The target is UPF0235 protein RUI03_01760 from Parvularcula sp. LCG005, shown here as a sequence that may be one domain of the full protein.

Target sequence: MPDRTVFLRVTPGASRNAVGGVWIEPGGQRRLVVRVTTAPEKGKANDAVIKILARYLGVSKSSLTIEAGETDRNKRLRMTGLSDDAVARLNAAMSDE

Starting binder sequence: SEDDRPIPPENFMGDIMDGLQEGFKKMGVKVKDLVKLLKPSQAIIKKAEAEAKKIYAKNGVITAKQIKNLTKKALTIIIKNHAPMLIKFLKSQ

Folding the sequences together gives this model.
């Protein structure tokens, strides 16, 4: 029910689209890895990230908003209205790798 | 060739961190233990980034191979500084 903020590390130009894994910032903050096949040009991956993540979580694209890092591989994402199942999928994506 | 691909300055830190985390994960270090290695190593990581910036400033370009080499040097130093803890992490798996 409450909004969530998730920090992402986007890997563009990947061989396949995938959600899962954790990337660690120099200061220790964790970021959820999202791999997209879209070319590594600034801002080009955002629609793919939203689409892939919405499909992975089973939520609408409108529930996902990139709030920061539109032109950066490191993005801040707001999620609204996540079901218990979507939360469980998010937690599982961030628990490995 | 990928080794010759130029790396823009805004990607130096991210590419170094990608390489470090890939290196530790290939050694078998789990995500839960990566923070314990990387967080205390910020000075080493920042030095690798500073060296990349120096090469870029001198040459107008730095390649993916050069970033990889700087990353390998940083990885080696972090391994040496944390060898007992690293051995502990690998034994607990």
């Amino acid at each position: 029910m409450p909004d969530r903020t998730v920090f992402l590390r986007v890997t563009p130009g990947a061989s396949r689209n995938a959600v899962g894994g954790v990337w660690i910032e120099p200061g220790g903050q964790r970021r959820l890895v999202v791999r997209v096949t879209t070319a590594p040009e600034k801002g080009k991956a955002n629609d793919a990230v939203i689409k892939i993540l919405a499909r992975y979580l089973g939520v609408s694209k409108s529930s996902l908003t990139i709030e920061a890092g539109e032109t950066d591989r490191n993005k801040r994402l707001r999620m609204t209205g996540l079901s218990d199942d979507a939360v469980a999928r998010l937690n599982a994506a961030m628990s490995d790798e | 060739s990928e080794d010759d691909r130029p790396i823009p300055p805004e990607n130096f830190m991210g590419d170094i961190m990608d390489g470090l985390q890939e290196g530790f994960k290939k050694m078998g270090v789990k995500v839960k233990d990566l923070v314990k290695l990387l967080k205390p190593s910020q000075a080493i990581i920042k030095k690798a980034e500073a060296e990349a910036k120096k090469i870029y400033a001198k040459n107008g370009v730095i390649t993916a191979k050069q970033i990889k080499n700087l990353t390998k040097k940083a990885l080696t130093i972090i391994i040496k500084n944390h060898a007992p803890m690293l051995i502990k992490f690998l034994k607990s798996q």

Every structure and every verdict on binding below is computed; nothing has been measured.

The first mutant carries Q21E, V31E, V35D and Q42D, and its predicted binding is far weaker than that of the incumbent, which for now is the starting design. In the incumbent, Gln21 on helix 1 packs on the target's Trp23 and Ile24 and hydrogen-bonds to the backbone of Ile24. On helix 2, Val31 packs on target Val22 and Glu97, Val35 on Ile24, and Gln42 on Pro26. The model finds no reliable placement for the mutant, so its new contacts can't be read. Four added acids, one of them facing target Glu97, probably suit this largely nonpolar surface badly. The incumbent stays.

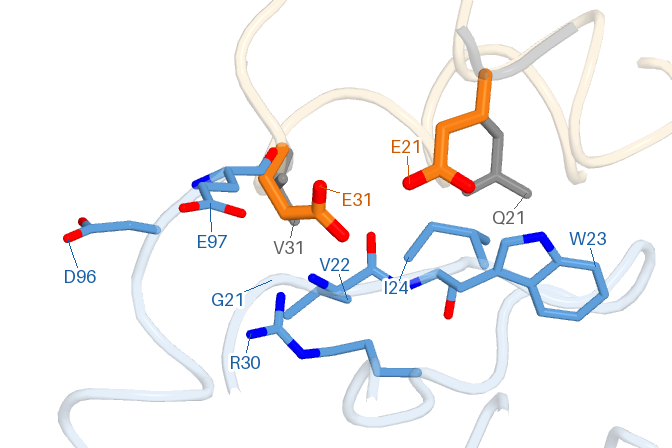
Close-up of Q21E and V31E, with the mutant laid onto the earlier design's pose, near target Val22, Trp23, Ile24 and Glu97; old side chains are gray, new ones orange and target residues blue. Dashes in these pictures mark polar contacts in a single prediction; only those that persist from model to model count as bonds in the text.

The next mutant combines E10Y and D18G, and the calculation strongly disfavors it. Both positions lie on helix 1. Glu10 has no steady contact with the target in the incumbent, whereas Asp18 forms a salt bridge with the target's Arg9 and a hydrogen bond to Trp23. Glycine has no side chain with which to replace either link, a likely part of the problem, though the pose is too uncertain to show it and E10Y may also matter. Neither mutation is kept.

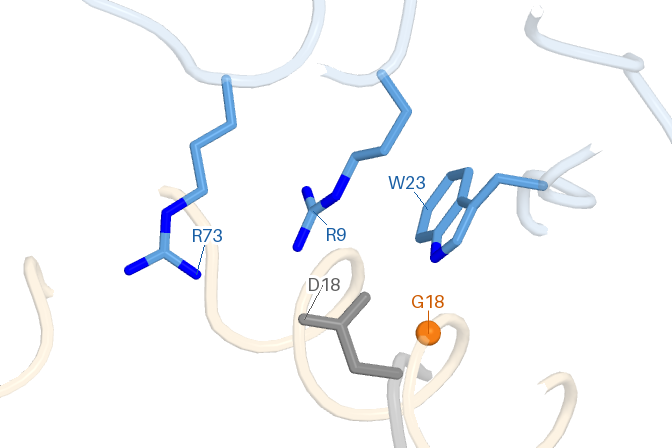
Close-up of D18G beside target Arg9, Trp23 and Arg73.

Q21L and V31E come together in the following mutant, which is much less likely to bind, by the model. Leucine could still pack near target Trp23 and Ile24, but it can't make Gln21's side-chain hydrogen bond to the backbone of Ile24. V31E again brings a negative charge toward target Glu97, and repulsion there is a plausible cause. With no trustworthy pose, the two effects can't be separated, and the incumbent is unchanged.

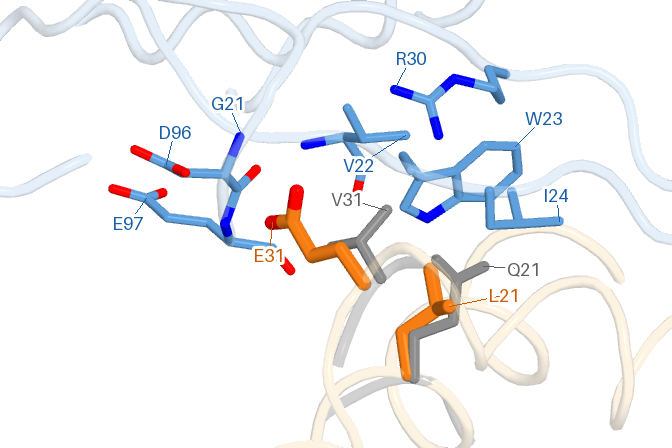
Close-up of V31E and Q21L, with the mutant laid onto the earlier design's pose, near target Val22, Trp23, Ile24 and Glu97.

Now E10R, M17I, D18E and V31Y are made at once, and together they are expected to hurt badly. Met17, on helix 1, packs on target Trp23, Glu25 and Pro26 in the incumbent; isoleucine is also nonpolar but differently shaped. D18E keeps the negative charge on a longer side chain, while V31Y puts a bulky aromatic ring where a small valine sat. That added bulk may be hard to fit, but the model offers no dependable interface to confirm it. The starting residues remain.

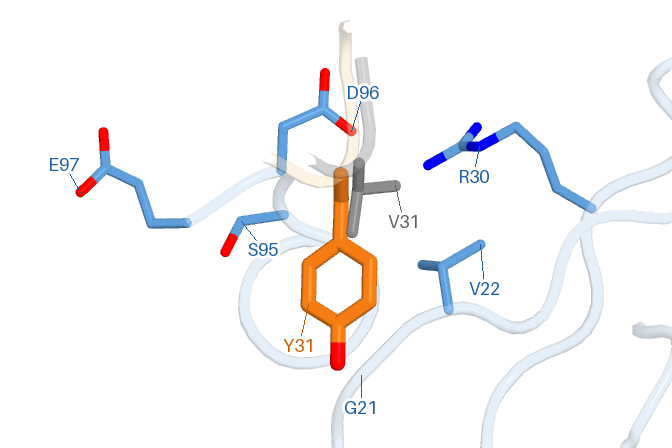
Close-up of V31Y near target Val22, Arg30, Asp96 and Glu97.

With V31S and L38A, both on helix 2, the mutant shows a plain predicted loss. This time the pose is readable. Ser31 only grazes the target around Val22 and Glu97, where Val31 had packed, and Ala38 makes only slight contact with Ile24, which Leu38 had covered. Val35 gains packing on target Arg30, but this doesn't make up the difference. Two smaller side chains probably bury less nonpolar surface. The incumbent holds.

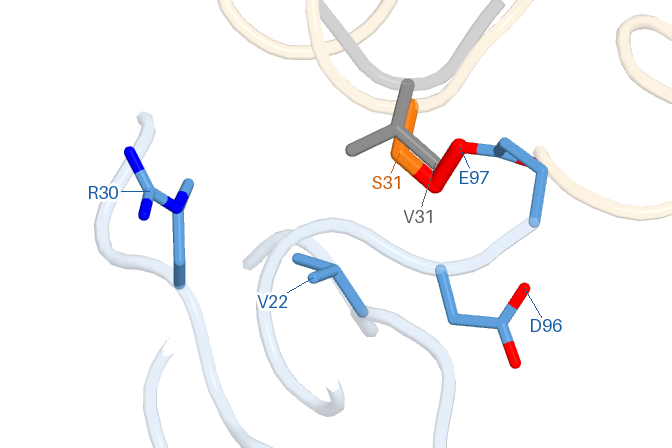
Close-up of V31S near target Val22, Arg30, Asp96 and Glu97.

The mutant with E10R, D15E, V31F and V35L has far weaker predicted binding. Asp15, on helix 1, forms a salt bridge with the target's Arg73. Glutamate keeps that charge but reaches further, and V31F and V35L both enlarge side chains on helix 2. Crowding is one possible reason; no settled pose is available to test it, and the blame can't be divided. All four changes are dropped.

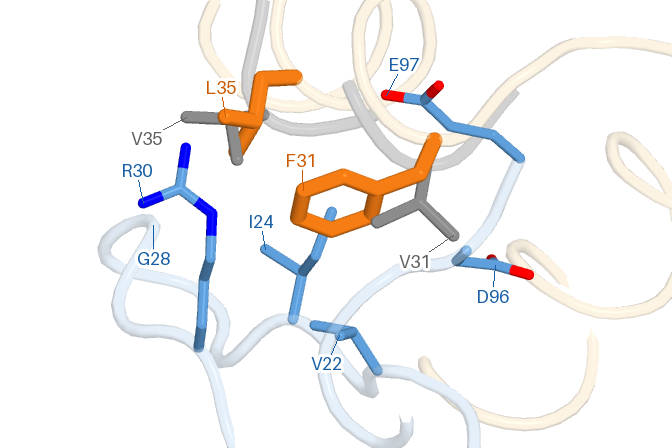
Close-up of V31F and V35L near target Val22, Ile24, Arg30 and Glu97.

M17I returns, now alongside Q42P, and the calculation heavily disfavors the pair. Met17's packing spans target Trp23, Glu25 and Pro26, and Gln42 packs on Pro26 from helix 2. Proline tends to disrupt a helix, so Q42P may disturb more than its own contact. The prediction gives no confident view of the result, and M17I remains untested by itself. The incumbent is retained.

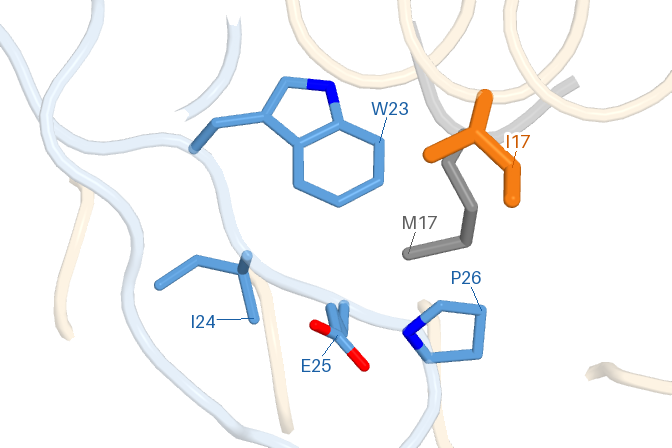
Close-up of M17I near target Trp23, Ile24, Glu25 and Pro26.

D18M and K39R make up another mutant, expected to bind much less well. Methionine is uncharged, so it can't keep Asp18's salt bridge with target Arg9, and this may contribute to the loss. Lys39, on helix 2, has only slight contact with the target's Pro26 and Gly27, and arginine preserves its positive charge. The new interface is unresolved, so K39R can't be cleared. Neither change goes forward.

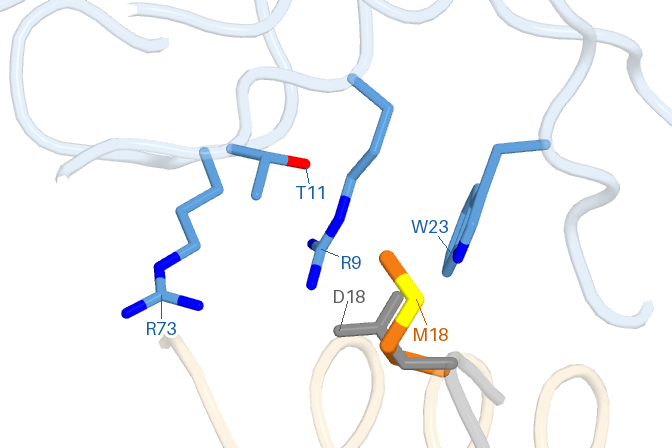
Close-up of D18M near target Arg9, Trp23 and Arg73.

D15N and V31W give a mutant that is less likely to bind, by the model, a clear but not extreme setback. Trp31 packs on target Val22, Arg30 and Asp96, so the larger ring does find partners. Asn15, however, has no steady contact where Asp15 had its salt bridge with Arg73. Asparagine lacks the negative charge that arginine attracts, which is a reasonable explanation for at least part of the loss. The incumbent keeps Asp15 and Val31.

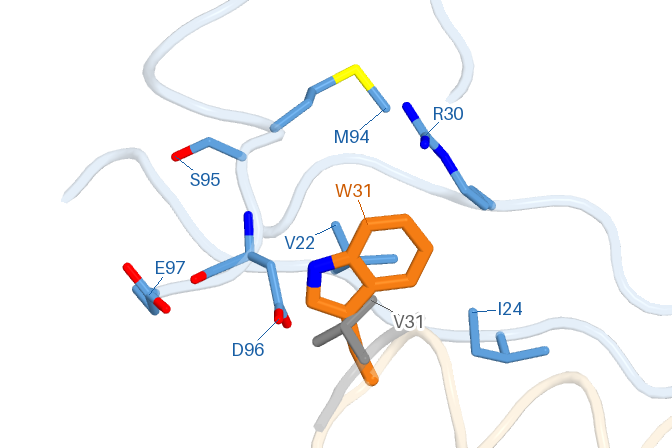
Close-up of V31W near target Val22, Arg30, Asp96 and Glu97.

Next come E10I, G14L, K25E and L34P, a set with a large predicted loss. Gly14 lies lightly against target Arg9 and Trp23, and Lys25 hydrogen-bonds to the backbone of Val22, both from helix 1. Leu34, on helix 2, packs on Ile24. A proline at position 34 is likely to disturb that helix, although the other mutations may do harm too and the pose is unreliable. The incumbent stands.

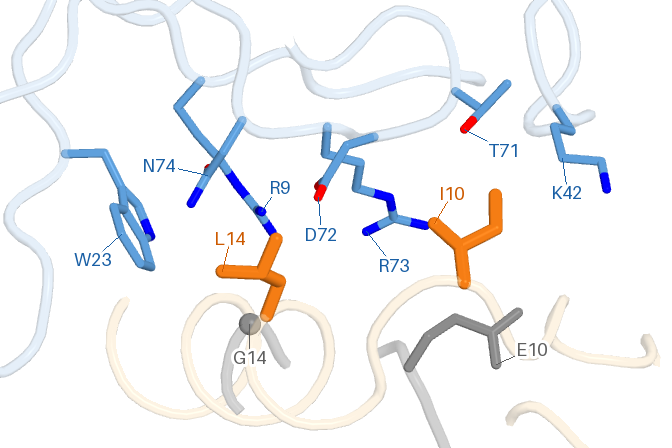
Close-up of G14L and E10I near target Arg9, Trp23, Lys42 and Arg73.

The mutant bearing P6A, V31E, V35D and P84K is strongly disfavored. Pro6, in a loop, and Pro84, on helix 3, have no steady target contact in the incumbent. Val31 and Val35 do, on Val22 and Glu97 and on Ile24 respectively. Replacing both valines with acids probably costs nonpolar packing, but no usable pose isolates that effect. None of the set is adopted.

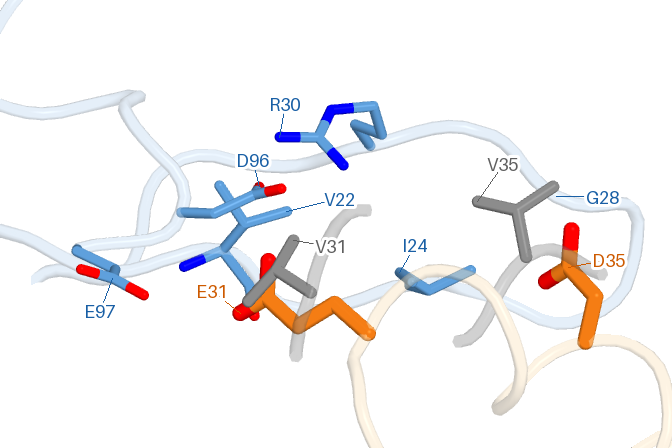
Close-up of V31E and V35D near target Val22, Ile24, Arg30 and Glu97.

N11Q, D18S, K25R and V31T are made together, and this mutant shows a clear predicted gain. Gln11 still only grazes target Arg73, and Arg25 keeps the side-chain hydrogen bond to the backbone of Val22. Ser18 gives up the salt bridge with Arg9 but keeps the hydrogen bond to Trp23. Thr31 still packs on Val22 and adds hydrogen bonds to Asp96, one of them from its own backbone. Threonine, small yet polar, may suit this mixed spot, though the gain belongs to the set. All four mutations are carried forward in a new incumbent.

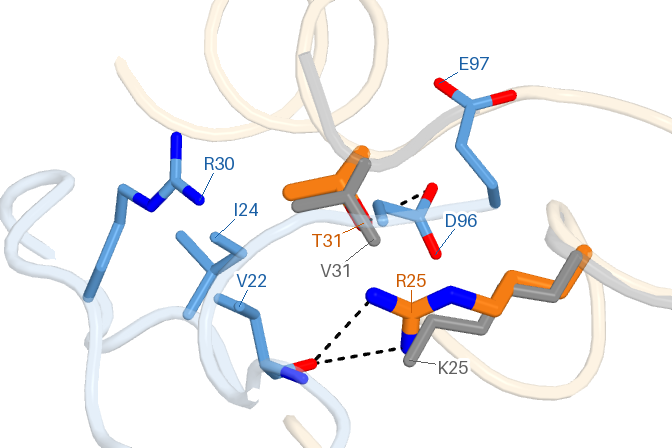
Close-up of V31T and K25R near target Val22, Ile24, Arg30 and Asp96.

Built on that design, D15E, M17L, R25K and L38R yield a mutant with much weaker predicted binding. Asp15 and Met17 keep their earlier roles in the incumbent, against Arg73 and around Trp23 and Pro26. L38R puts a positive charge where leucine packed on target Ile24, a probable mismatch. The interface can't be read with confidence, so the milder swaps share the suspicion. The incumbent is unaltered.

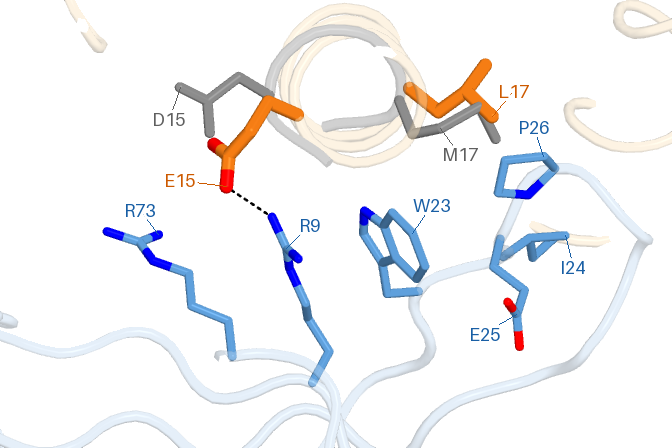
Close-up of M17L and D15E near target Trp23, Glu25, Pro26 and Arg73.

A mutant with D15Q and R25L is expected to be far worse. Glutamine has no charge to offer target Arg73, and leucine has no polar group to hydrogen-bond to the backbone of Val22. Losing both polar links could explain the result, even without a firm pose to show it. Asp15 and Arg25 stay.

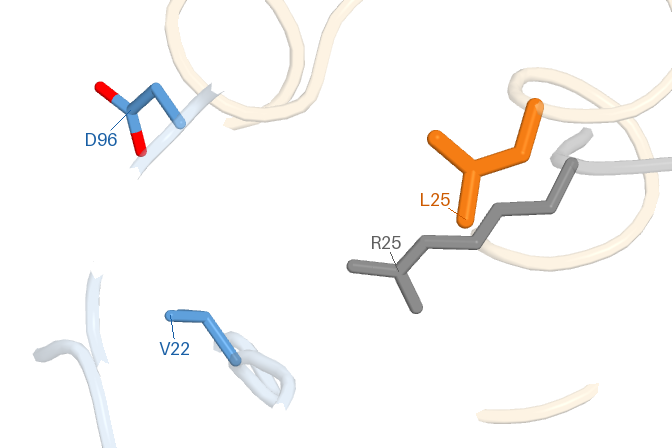
Close-up of R25L near target Val22 and Asp96.

Q11N, S18D, R25K and V35E come next, and the calculation places this mutant far below the incumbent. The first three restore starting residues, and Asp18 recovers its salt bridge with target Arg9 while keeping the hydrogen bond to Trp23. Lys25 still reaches the backbone of Val22. Glu35, though, only skims Ile24, where Val35 had packed. A charged side chain against isoleucine is the likeliest weakness, but the reversions aren't ruled out. The incumbent remains.

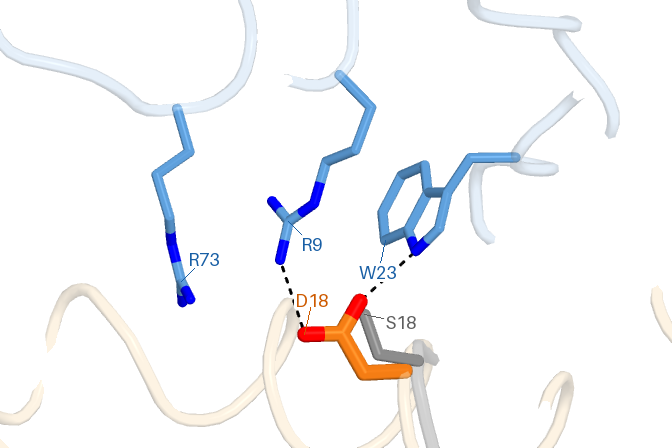
Close-up of S18D near target Arg9, Trp23 and Arg73.

G14D, S18H, L38A and Q42Y form a mutant whose predicted binding is also much weaker. Asp14 gains salt bridges with target Arg9 and Arg73 and packs on Trp23; His18 packs on Trp23 in place of Ser18's hydrogen bond. Tyr42 still packs on Pro26 but loses Gln42's hydrogen bond to its backbone. Ala38 touches Ile24 only lightly, and Val35 picks up Arg30. The smaller alanine may cost packing, yet these contacts don't account for so large a loss. Nothing is kept.

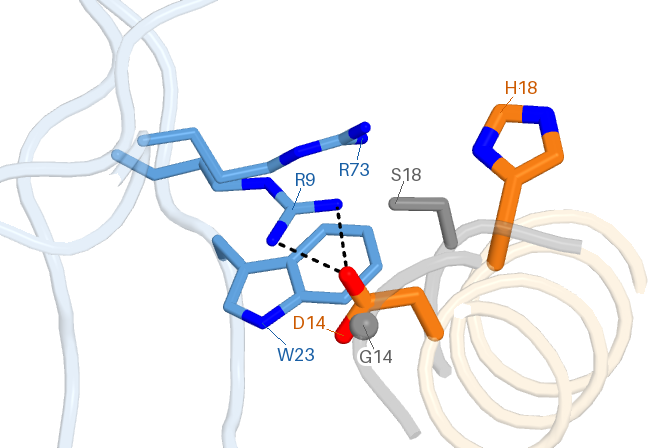
Close-up of G14D and S18H near target Arg9, Trp23 and Arg73.

P40Q and Q42L, both on helix 2, produce a mutant that is clearly more likely to bind, by the model. Position 40 has no steady target contact before or after. Leu42 packs on Pro26 without the hydrogen bond Gln42 made to that residue's backbone, and Lys39 now packs on target Gly28. Nonpolar leucine plausibly suits proline, but P40Q may contribute as well. Both mutations join the incumbent.

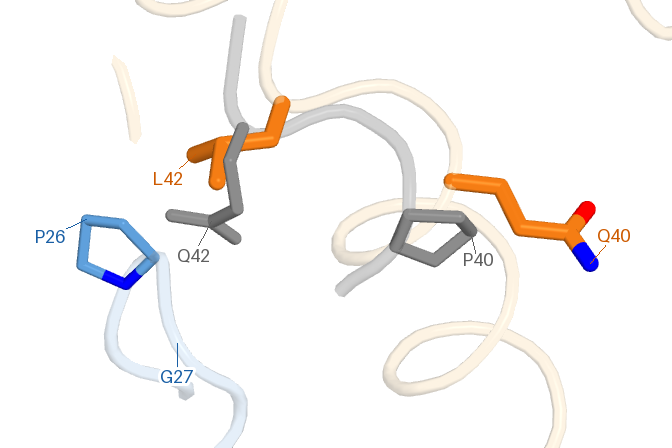
Close-up of Q42L and P40Q near target Pro26 and Gly27.

This last incumbent is the overall best, with N11Q, D18S, K25R, V31T, P40Q and Q42L. Its predicted binding is far stronger than that of the starting design.

Final binder sequence: SEDDRPIPPEQFMGDIMSGLQEGFRKMGVKTKDLVKLLKQSLAIIKKAEAEAKKIYAKNGVITAKQIKNLTKKALTIIIKNHAPMLIKFLKSQ

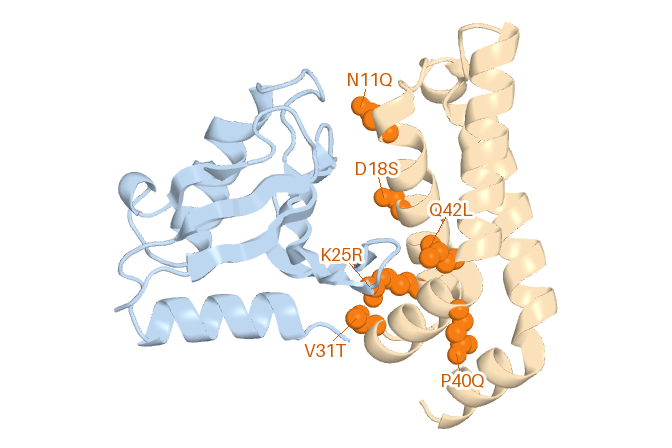
The whole final complex, with the target pale blue, the binder pale orange and the side chains that differ from the start shown as orange spheres.

For this target, the predictions favor a nonpolar core edged with selective polar links. Binder Leu34, Val35 and Leu38 cover Ile24, while Met17 packs around Trp23, Glu25 and Pro26. Acids at 35, arginine or alanine at 38, and proline at 34 appear only in losing sets, as do isoleucine and leucine at 17. Position 42 favors leucine against Pro26; aspartate, proline and tyrosine there all come in losing combinations.

Around that core, the side chain matters in detail. Asp15 is best left alone: glutamate, asparagine and glutamine all accompany losses, and the salt bridge with Arg73 is the likely reason. Gln21 looks worth keeping for its packing and its link to the backbone of Ile24. Position 25 wants a long side chain that can hydrogen-bond to the backbone of Val22, as both lysine and arginine do. At 18, serine keeps the bond to Trp23, and the salt bridge with Arg9 seems dispensable.

Position 31 favors threonine, which is small, still packs on Val22 and bonds to Asp96. Glutamate, serine and large aromatic residues there all sit in losing mutants. Most mutations were tested in groups, so these are leanings, not isolated effects. One possible flaw remains in the final design: binder Arg5 lies near target Arg73, and like charges repel.